# Shaping an antibody against a DM13 domain

The starting design is an antibody Fv whose heavy CDR-H2 loop rests on a partly hydrophobic patch of a DM13 domain-containing protein from Bacteroidota, while its light chain meets nearby strands and the C-terminal end. All structures and binding effects here are computed, not measured.

Target: MKTMITFMLASLLLVSCIRENTATEDLMEMAPENAALKFSGNFMQGPYGNNVNGRAEIYEKNGTYTLAFNDGFTISNGPDLYVYVSKEQQPSQFVSLGKLKSVNGGQIYTFTSSVNFDEYKYAVVHCQQYNHLFSYALLEKL

Starting design: VH: EVQLQESGAELMKPGASVKISCKATGYTISDSEIEWIKQRPGHSLEWIGEIVPGYGIAYYNEKVKGKVTFTADASSNTAYMQLSSLTSEDSAVYYCARRHNGNYYWGQGTTLTVSS VL: DIELTQSPATLSVTPGDSVSLSCRASQSVSIYLHWYQQKSHESPRLLIKYASILQSGIPSRFSGSGSGTDFTLSINSVETEDFGVYFCQQDYSNQYTFGGGTKLDIK

Here is the predicted structure of the unmutated complex.
């Protein structure tokens, strides 16, 4: 989604949380108990993200997948940040898992979409409005 | 067969700059990350950083920011590491390594000697 | 940075001995701890990844265990080809670090 309203509001309110589209609280969400860890990778800095840290992990339990960011996850804030599982680092073919819940801490994104992880190899944090890559993690099979 | 061939040994003076190459064969460098690792004589391995050649993104160890620059050239299938303002502490073997699907493919190492 | 402390620094053994090499992390790295072997004048070789997964082509006398902060590489019945330096490495953080190494020497 690309909106000029977000751009105008962001430029006028570039101070404090009012202008940021993503919460900053330190989340403590965890993958489901007894889920199998299948894929993992570090978040690396993209062209538009800063202060990037943390790991992406893919867990599977009973046909349900969970993309988990560990408790060390951090990223710089930005407007309209989304979480994808993507074929490419700069996402063009991807499954959207929704808005980024917070720029800090452990968080989970559950999905049942049929995903071929041999092709969809990246977890991505992306500014949808501006098509800006903030961070990616290569999901390596365990 | 995937192979990484690094450039030959270098003898340099303090204050100079050097560019070490890492040529890939058996795959296209845009397909995976290239890691750079330093090993001083008698010391452990030290991760310098990585380059994502397909997007041109470099990520550096915080300790070496300003010292090192990574680049890549898709047409020659080659990654590069440039070191500037050389000191004797830069004397080391430098490895490039491909990370792909849980496998590491190491270059043979480039010995850099910085001496007055 | 996550510091990895390896012990002992040097271990002198006779072929046929069994040994354990220790790696301790300054904070939890979960399972994201890997073991490399480096022989003189060679590139490092990956032995174990994710604390315990033996890599293809590595002899079964090598094994790894641990999670969190304390990790062990075990070699059951050391052979002459096993002498060299062993490094642990973490990629839990995107600032990767290596341990100081354990040199395995012939007695």
């Amino acid at each position: 989604m690309k909106t000029m309203i977000t751009f105008m509001l962001a430029s006028l309110l570039l101070v404090s949380c009012i202008r940021e589209n993503t919460a900053t609280e330190d989340l403590m969400e965890m993958a489901p108990e007894n889920a199998a860890l299948k894929f993992s990778g570090n978040f690396m800095q993209g062209p538009y993200g800063n202060n990037v840290n943390g790991r992406a992990e893919i867990y599977e339990k009973n046909g349900t997948y969970t993309l988990a960011f560990n408790d060390g996850f951090t990223i710089s804030n930005g407007p309209d940040l989304y979480v994808y599982v993507s074929k490419e680092q700069q996402p063009s073919q991807f499954v959207s898992l929704g808005k980024l819940k917070s720029v800090n801490g452990g968080q989970i994104y559950t999905f049942t979409s049929s995903v071929n992880f041999d092709e969809y190899k990246y977890a991505v944090v992306h500014c949808q409005q501006y098509n800006h890559l903030f961070s990616y993690a290569l999901l390596e099979k365990l | 067969e995937v192979q990484l061939q690094e450039s030959g040994a270098e003898l340099m003076k303090p204050g100079a700059s050097v560019k070490i190459s890492c040529k890939a064969t058996g795959y296209t460098i845009s397909d995976s990350e290239i890691e750079w690792i330093k090993q001083r004589p008698g010391h452990s391995l030290e991760w310098i950083g990585e380059i994502v050649p397909g997007y041109g993104i470099a990520y550096y160890n915080e300790k070496v920011k300003g010292k090192v620059t990574f680049t890549a050239d898709a047409s020659s299938n080659t990654a590069y590491m440039q070191l500037s303002s050389l000191t004797s502490e830069d004397s080391a073997v430098y490895y490039c390594a491909r990370r792909h699907n849980g496998n590491y493919y190491w270059g043979q190492g480039t010995t850099l000697t910085v001496s007055s | 940075d996550i510091e990895l402390t390896q012990s002992p620094a040097t271990l002198s053994v006779t072929p046929g001995d069994s040994v354990s090499l220790s790696c301790r992390a300054s904070q939890s790295v979960s399972i994201y701890l890997h073991w490399y072997q480096q022989k003189s004048h060679e590139s490092p070789r990956l032995l174990i990844k994710y604390a315990s997964i033996l890599q293809s082509g590595i002899p079964s006398r090598f094994s790894g265990s641990g999670s969190g902060t304390d990790f062990t590489l075990s070699i059951n019945s050391v052979e002459t080809e096993d002498f060299g330096v062993y490094f642990c490495q973490q990629d839990y953080s995107n600032q990767y670090t290596f341990g100081g190494g354990t040199k395995l020497d012939i007695k």

Numbering is sequential along each chain. Antibody residues are marked heavy or light, and all others belong to the target. Each variant is compared with the parent sequence, the best design so far.

## The heavy-chain loops

Q: Heavy Glu33 in CDR-H1 grazes Gln89, Tyr122, Tyr136 and Leu138. Is its substitution to Lys tolerated without loss of predicted affinity?

A: Yes, and predicted affinity even improves, so it is kept. The lysine rests against Leu138, heavy Ile57 reaches Tyr136, and heavy Asn101 hydrogen-bonds to the Lys141 backbone. A positive charge may better suit nearby Glu140.

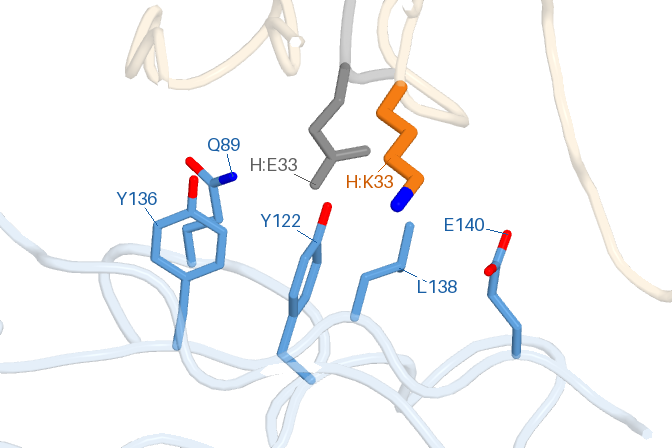
Heavy Glu33 (gray) to Lys (orange), with target residues including Leu138 and Glu140 in blue. Only one of the repeated predictions is pictured each time, with dashes for its possible hydrogen bonds; the description keeps to bonds found in a majority of the models.

Q: Heavy Tyr55 contacts Gln89 and Gln90, heavy Ile57 contacts Tyr136, and heavy Pro53 and Asn103 lack steady contacts. Up, down, or flat: how do heavy Pro53 to Ala, Tyr55 to Phe, Ile57 to Ser and Asn103 to Asp affect predicted binding?

A: Up, and all four carry forward. The phenylalanine adds Pro47, Leu133 and Tyr136, the serine hydrogen-bonds to Tyr136 and the Gln45 backbone, and the backbones of heavy Ala53 and Phe55 bond to Gln89. CDR-H2 seems to settle closer, though no substitution can take sole credit.

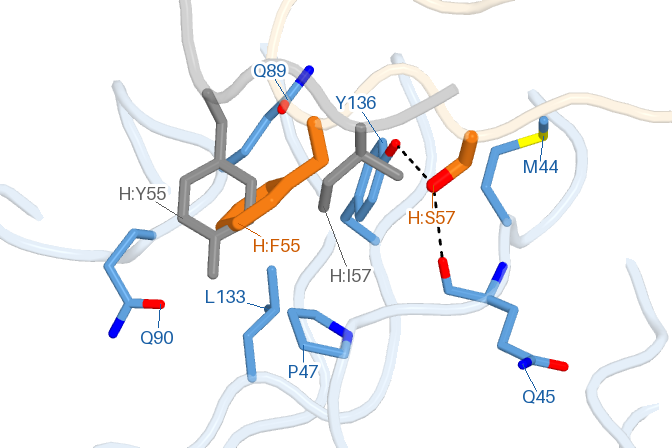
Heavy Tyr55 to Phe and Ile57 to Ser, beside target Gln45, Gln89 and Tyr136.

Q: Heavy Ser57 bonds to Gln45 and Tyr136, heavy Arg99 brushes Glu140, heavy Tyr104 has no steady partner, and light Asn94 skims Asn42 and Asn53. Judge heavy Ser57 to Asp, Arg99 to Lys and Tyr104 to Ala with light Asn94 to Ser: does predicted binding drop?

A: Yes, it drops. The aspartate bonds to Gln89 and Tyr136 but abandons Met44 and Gln45. A charge may fit this snug site poorly, though the other substitutions could contribute.

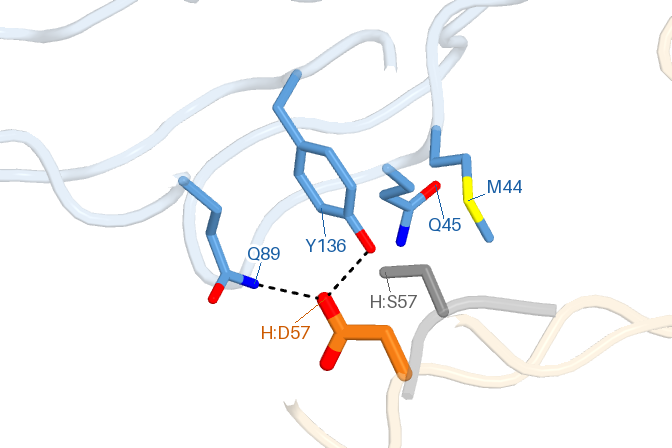
Heavy Ser57 to Asp, beside target Met44, Gln45, Gln89 and Tyr136.

Q: Is heavy Arg99 to Lys alone, where CDR-H3 brushes Glu140, tolerated?

A: Yes, with predicted affinity about unchanged, and the parent sequence stays. The lysine lies against Glu140, and the conserved charge probably explains the tie.

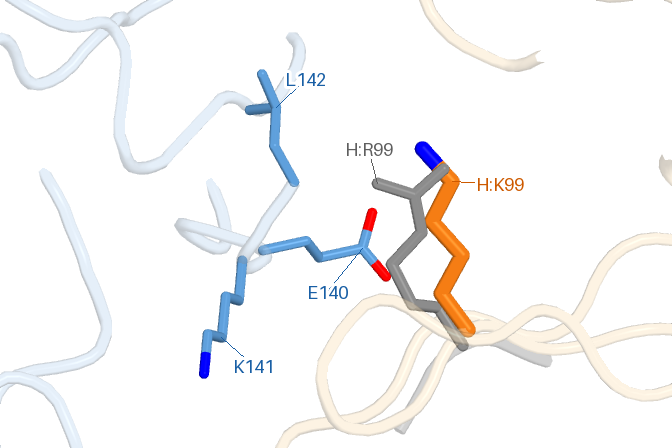
Heavy Arg99 to Lys, near target Glu140.

Q: Heavy Phe55 touches Pro47, Gln89, Gln90, Leu133 and Tyr136. Does its substitution to Leu send predicted binding up, down, or leave it flat?

A: Down. Leucine retains only Gln89 and Tyr136 and loses the backbone hydrogen bond. Hydrophobicity alone seems insufficient without the ring's breadth.

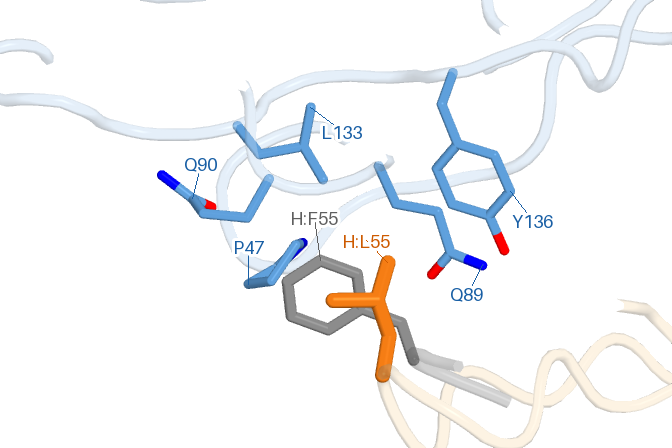
Heavy Phe55 to Leu, among target Pro47, Gln89, Leu133 and Tyr136.

## The light-chain loops and their heavy-chain neighbours

Q: Light Ile53 in CDR-L2 only grazes Leu142. Judge light Ile53 to Ser: does modelled binding drop?

A: Yes, it drops. The serine makes no lasting contact, although light Asn94 gains hydrogen bonds. Lost hydrophobic cover may matter, but the contacts explain this poorly.

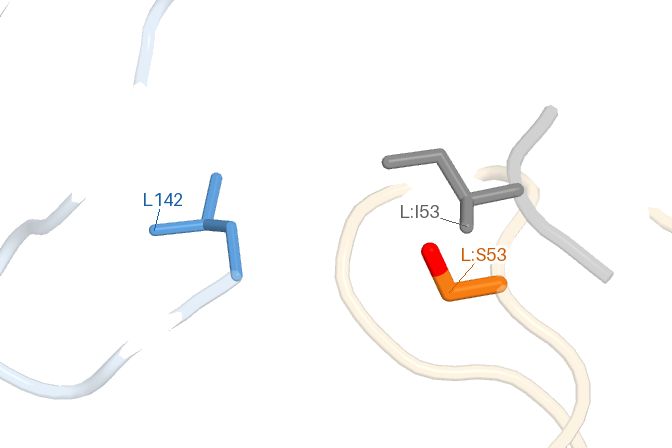
Light Ile53 to Ser, near target Leu142.

Q: Heavy Asp31 engages Lys121 and Tyr122, heavy Phe55 covers the patch around Leu133, light Asp91 bonds through its backbone to Arg55, and light Asn94 skims Asn42. Are heavy Asp31 to Arg and Phe55 to His tolerated alongside light Asp91 to Gly and Asn94 to Ser?

A: No, predicted affinity falls sharply. No reliable pose emerges, so the new contacts are unknown. Arginine might repel Lys121, and histidine may be too polar for the patch.

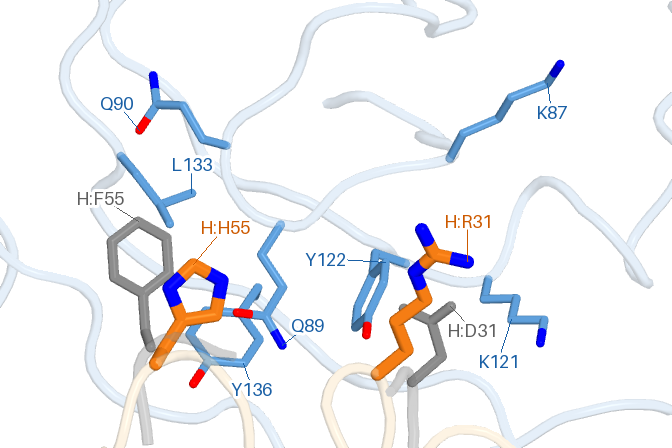
Heavy Phe55 to His and Asp31 to Arg, overlaid on the earlier pose near target Lys121 and Leu133.

Q: Heavy Tyr27 lacks steady contacts, heavy Tyr59 meets Phe43 and Met44, heavy Gly102 skims Lys141 and Leu142, and light Tyr50 leans on Leu142. Up, down, or flat: how do heavy Tyr27 to Ile, Tyr59 to Trp and Gly102 to Trp with light Tyr50 to Met affect predicted binding?

A: Essentially flat, so none is kept. Heavy Trp59 covers Met44 and Gln45 but loses a hydrogen bond to the Phe43 backbone. Heavy Trp102 reaches Glu140 and Leu142, and light Met50 retains Leu142. Gains and losses may cancel.

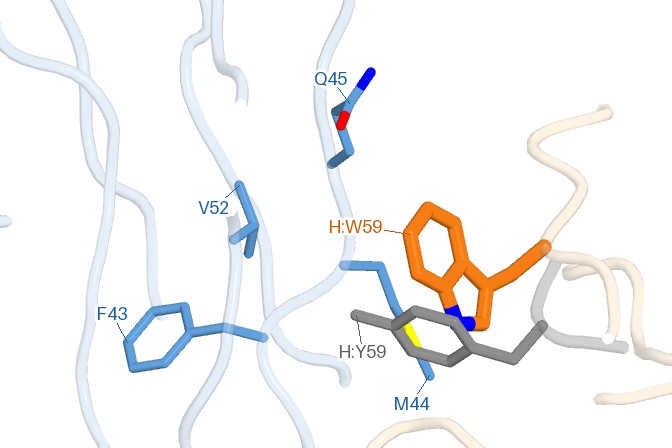
Heavy Tyr59 to Trp, beside target Phe43, Met44 and Gln45.

Q: Heavy Phe55 and Ser57 both engage target Tyr136 and its surroundings, while light Tyr92 grazes target Arg55 and light Asn94 skims Asn42. Judge heavy Phe55 to Tyr and Ser57 to Asp with light Tyr92 to Asp and Asn94 to Ser: does predicted binding drop?

A: Yes, it drops. Light Asp92 gains a salt bridge to Arg55, but heavy Tyr55 keeps only Gln89 and heavy Asp57 only Tyr136. The CDR-H2 losses probably outweigh the gain.

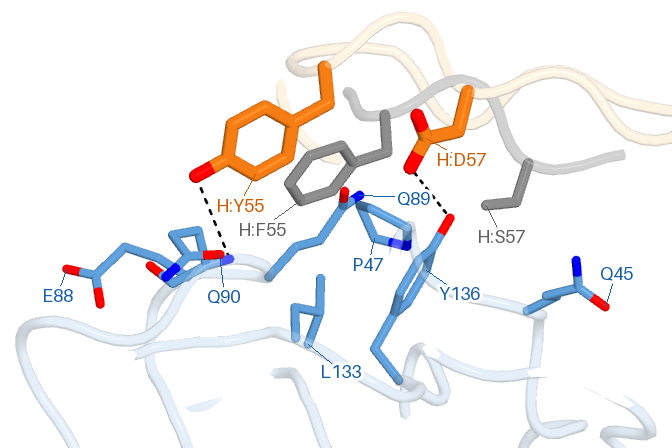
Heavy Phe55 to Tyr and Ser57 to Asp, near target Gln89 and Tyr136.

## Around Met44 and Tyr136

Q: Heavy Ser30 has no steady partner, heavy Val52 touches Met44 and Tyr136, heavy Tyr59 meets Phe43 and Met44, and heavy Arg99 brushes Glu140. Are heavy Ser30 to Thr, Val52 to Leu, Tyr59 to Thr and Arg99 to Lys tolerated?

A: Yes, and predicted affinity improves, making this the parent sequence. The leucine adds Leu138, the lysine lies against Glu140, and heavy Asn101 bonds to Glu140 and Lys141. Both threonines make only glancing contact. Fuller hydrophobic packing plausibly contributes.

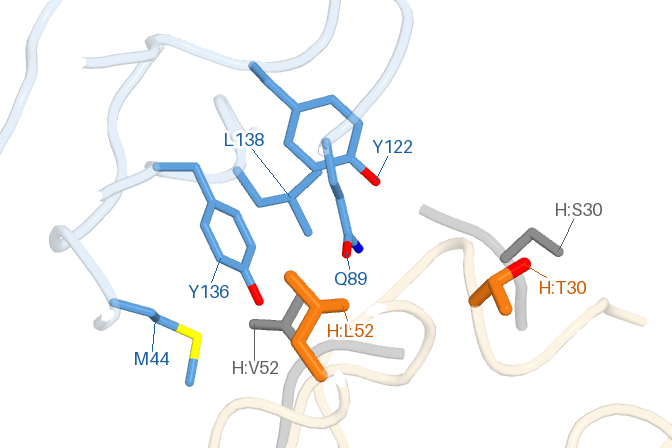
Heavy Val52 to Leu and Ser30 to Thr, near target Met44, Tyr122 and Leu138.

Q: Heavy Glu50 and Leu52 rest on target Met44, heavy Lys99 meets Glu140, and the light Ser93 backbone bonds to Asn42. Up, down, or flat: how do heavy Glu50 to Lys, Leu52 to Arg and Lys99 to Arg with light Ser93 to Ile affect predicted binding?

A: Far down, and the antibody cannot be placed with confidence. Two positive charges facing a hydrophobic surface are a possible cause, since burying charge is costly.

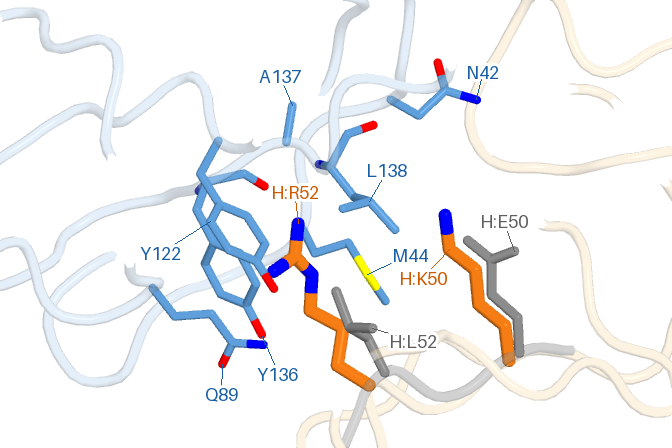
Heavy Leu52 to Arg and Glu50 to Lys, overlaid on the earlier pose near target Met44 and Leu138.

Q: Heavy Asp31 pairs with Lys121, heavy Ala53 and Phe55 bond to target Gln89, and heavy Ser57 bonds to Gln45 and Tyr136. Judge heavy Asp31 to Ile, Ala53 to Asn, Phe55 to Tyr and Ser57 to Gln: does predicted binding drop?

A: Yes, steeply. The salt bridge and all those hydrogen bonds vanish, and the tyrosine touches only Gln89. Bulkier side chains may keep CDR-H2 from seating.

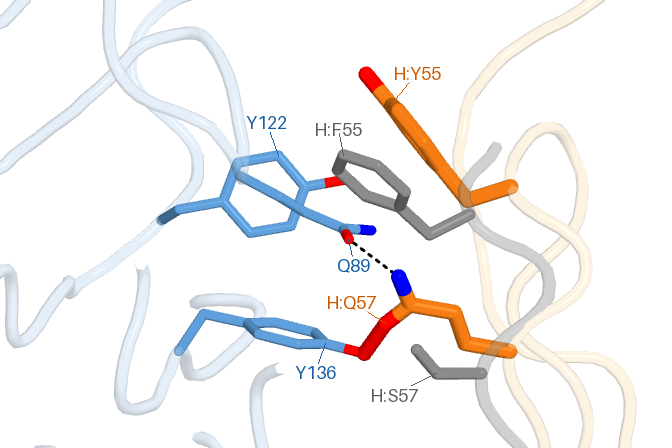
Heavy Phe55 to Tyr and Ser57 to Gln near target Gln89 and Tyr136, with the old binder overlaid on the new pose.

Q: Heavy Leu52 spans Met44, Tyr136 and Leu138. Is heavy Leu52 to Val tolerated without loss of predicted affinity?

A: No, predicted affinity declines. Valine misses Leu138, and heavy Asn101 loses its hydrogen bonds. This lone reversal suggests that leucine's extra reach matters.

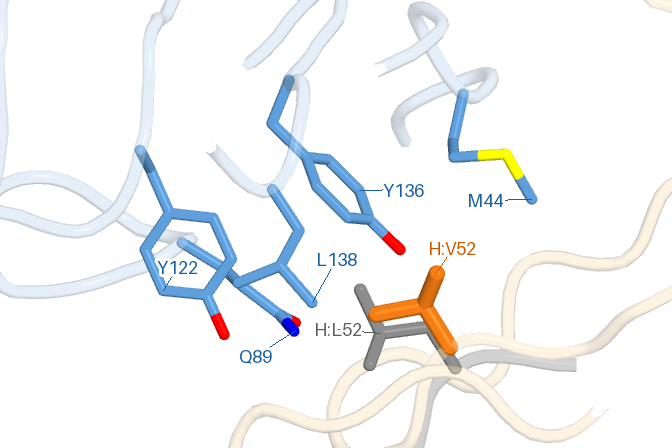
Heavy Leu52 to Val, beside target Met44, Tyr136 and Leu138.

Q: Heavy Lys33 touches Met44, heavy Ser57 bonds to Gln45 and Tyr136, heavy Lys99 meets Glu140, and light Tyr50 covers Leu142. Up, down, or flat: how do heavy Lys33 to His, Ser57 to Val and Lys99 to Arg with light Tyr50 to Asn affect predicted binding?

A: Far down. The histidine contacts Met44 and Tyr136 and the arginine pairs with Glu140, but the valine touches only Pro47 and the asparagine scarcely reaches Leu142. Heavy Leu52 also loses Met44 and Leu138. Removing the serine hydroxyl may help dislodge the loop.

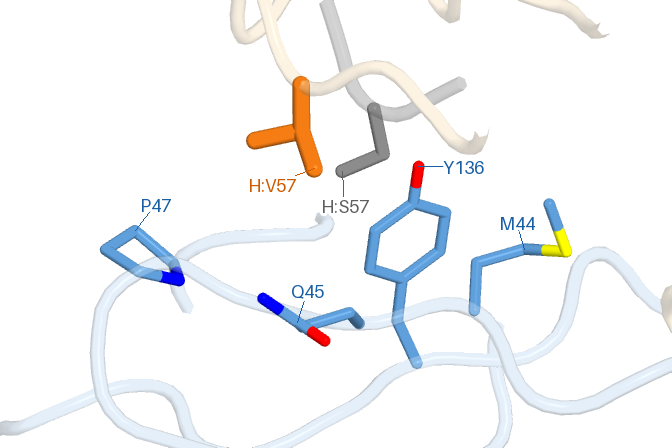
Heavy Ser57 to Val, near target Gln45, Pro47 and Tyr136.

## The whole interface

The best design is predicted to bind far better than the start. It carries heavy Thr30, Lys33, Leu52, Ala53, Phe55, Ser57, Thr59, Lys99 and Asp103, with the light chain unchanged.

Final design: VH: EVQLQESGAELMKPGASVKISCKATGYTITDSKIEWIKQRPGHSLEWIGEILAGFGSATYNEKVKGKVTFTADASSNTAYMQLSSLTSEDSAVYYCARKHNGDYYWGQGTTLTVSS VL: DIELTQSPATLSVTPGDSVSLSCRASQSVSIYLHWYQQKSHESPRLLIKYASILQSGIPSRFSGSGSGTDFTLSINSVETEDFGVYFCQQDYSNQYTFGGGTKLDIK

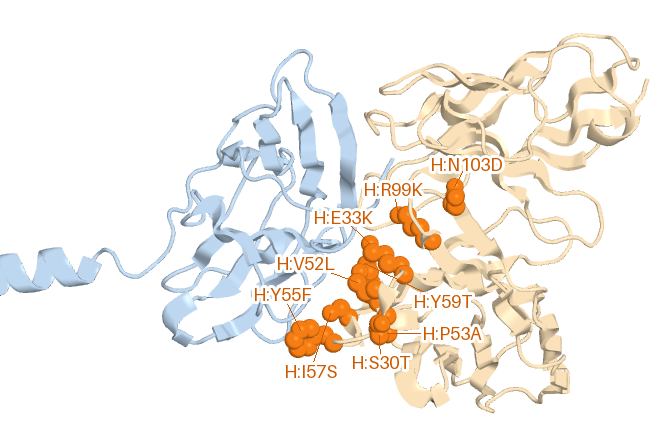
The final complex, with the target pale blue, the binder pale orange and the changed side chains as orange spheres.

The predictions favor a close-fitting CDR-H2: heavy Leu52 across Met44, Tyr136 and Leu138, a nonpolar ring at heavy position 55 over Pro47 and Leu133, and backbone hydrogen bonds to Gln89. A small hydroxyl side chain appears best at heavy position 57, though it is never varied alone.

They also favor Lys over Glu at heavy position 33 and Ile over Ser at light position 53, while heavy position 99 accepts Lys or Arg beside Glu140. Light Tyr32 and the CDR-L3 backbone supply further hydrogen bonds. Shortening heavy Leu52 or replacing the ring of heavy Phe55 is best avoided, as, less certainly, is placing charge at heavy position 52 or 57.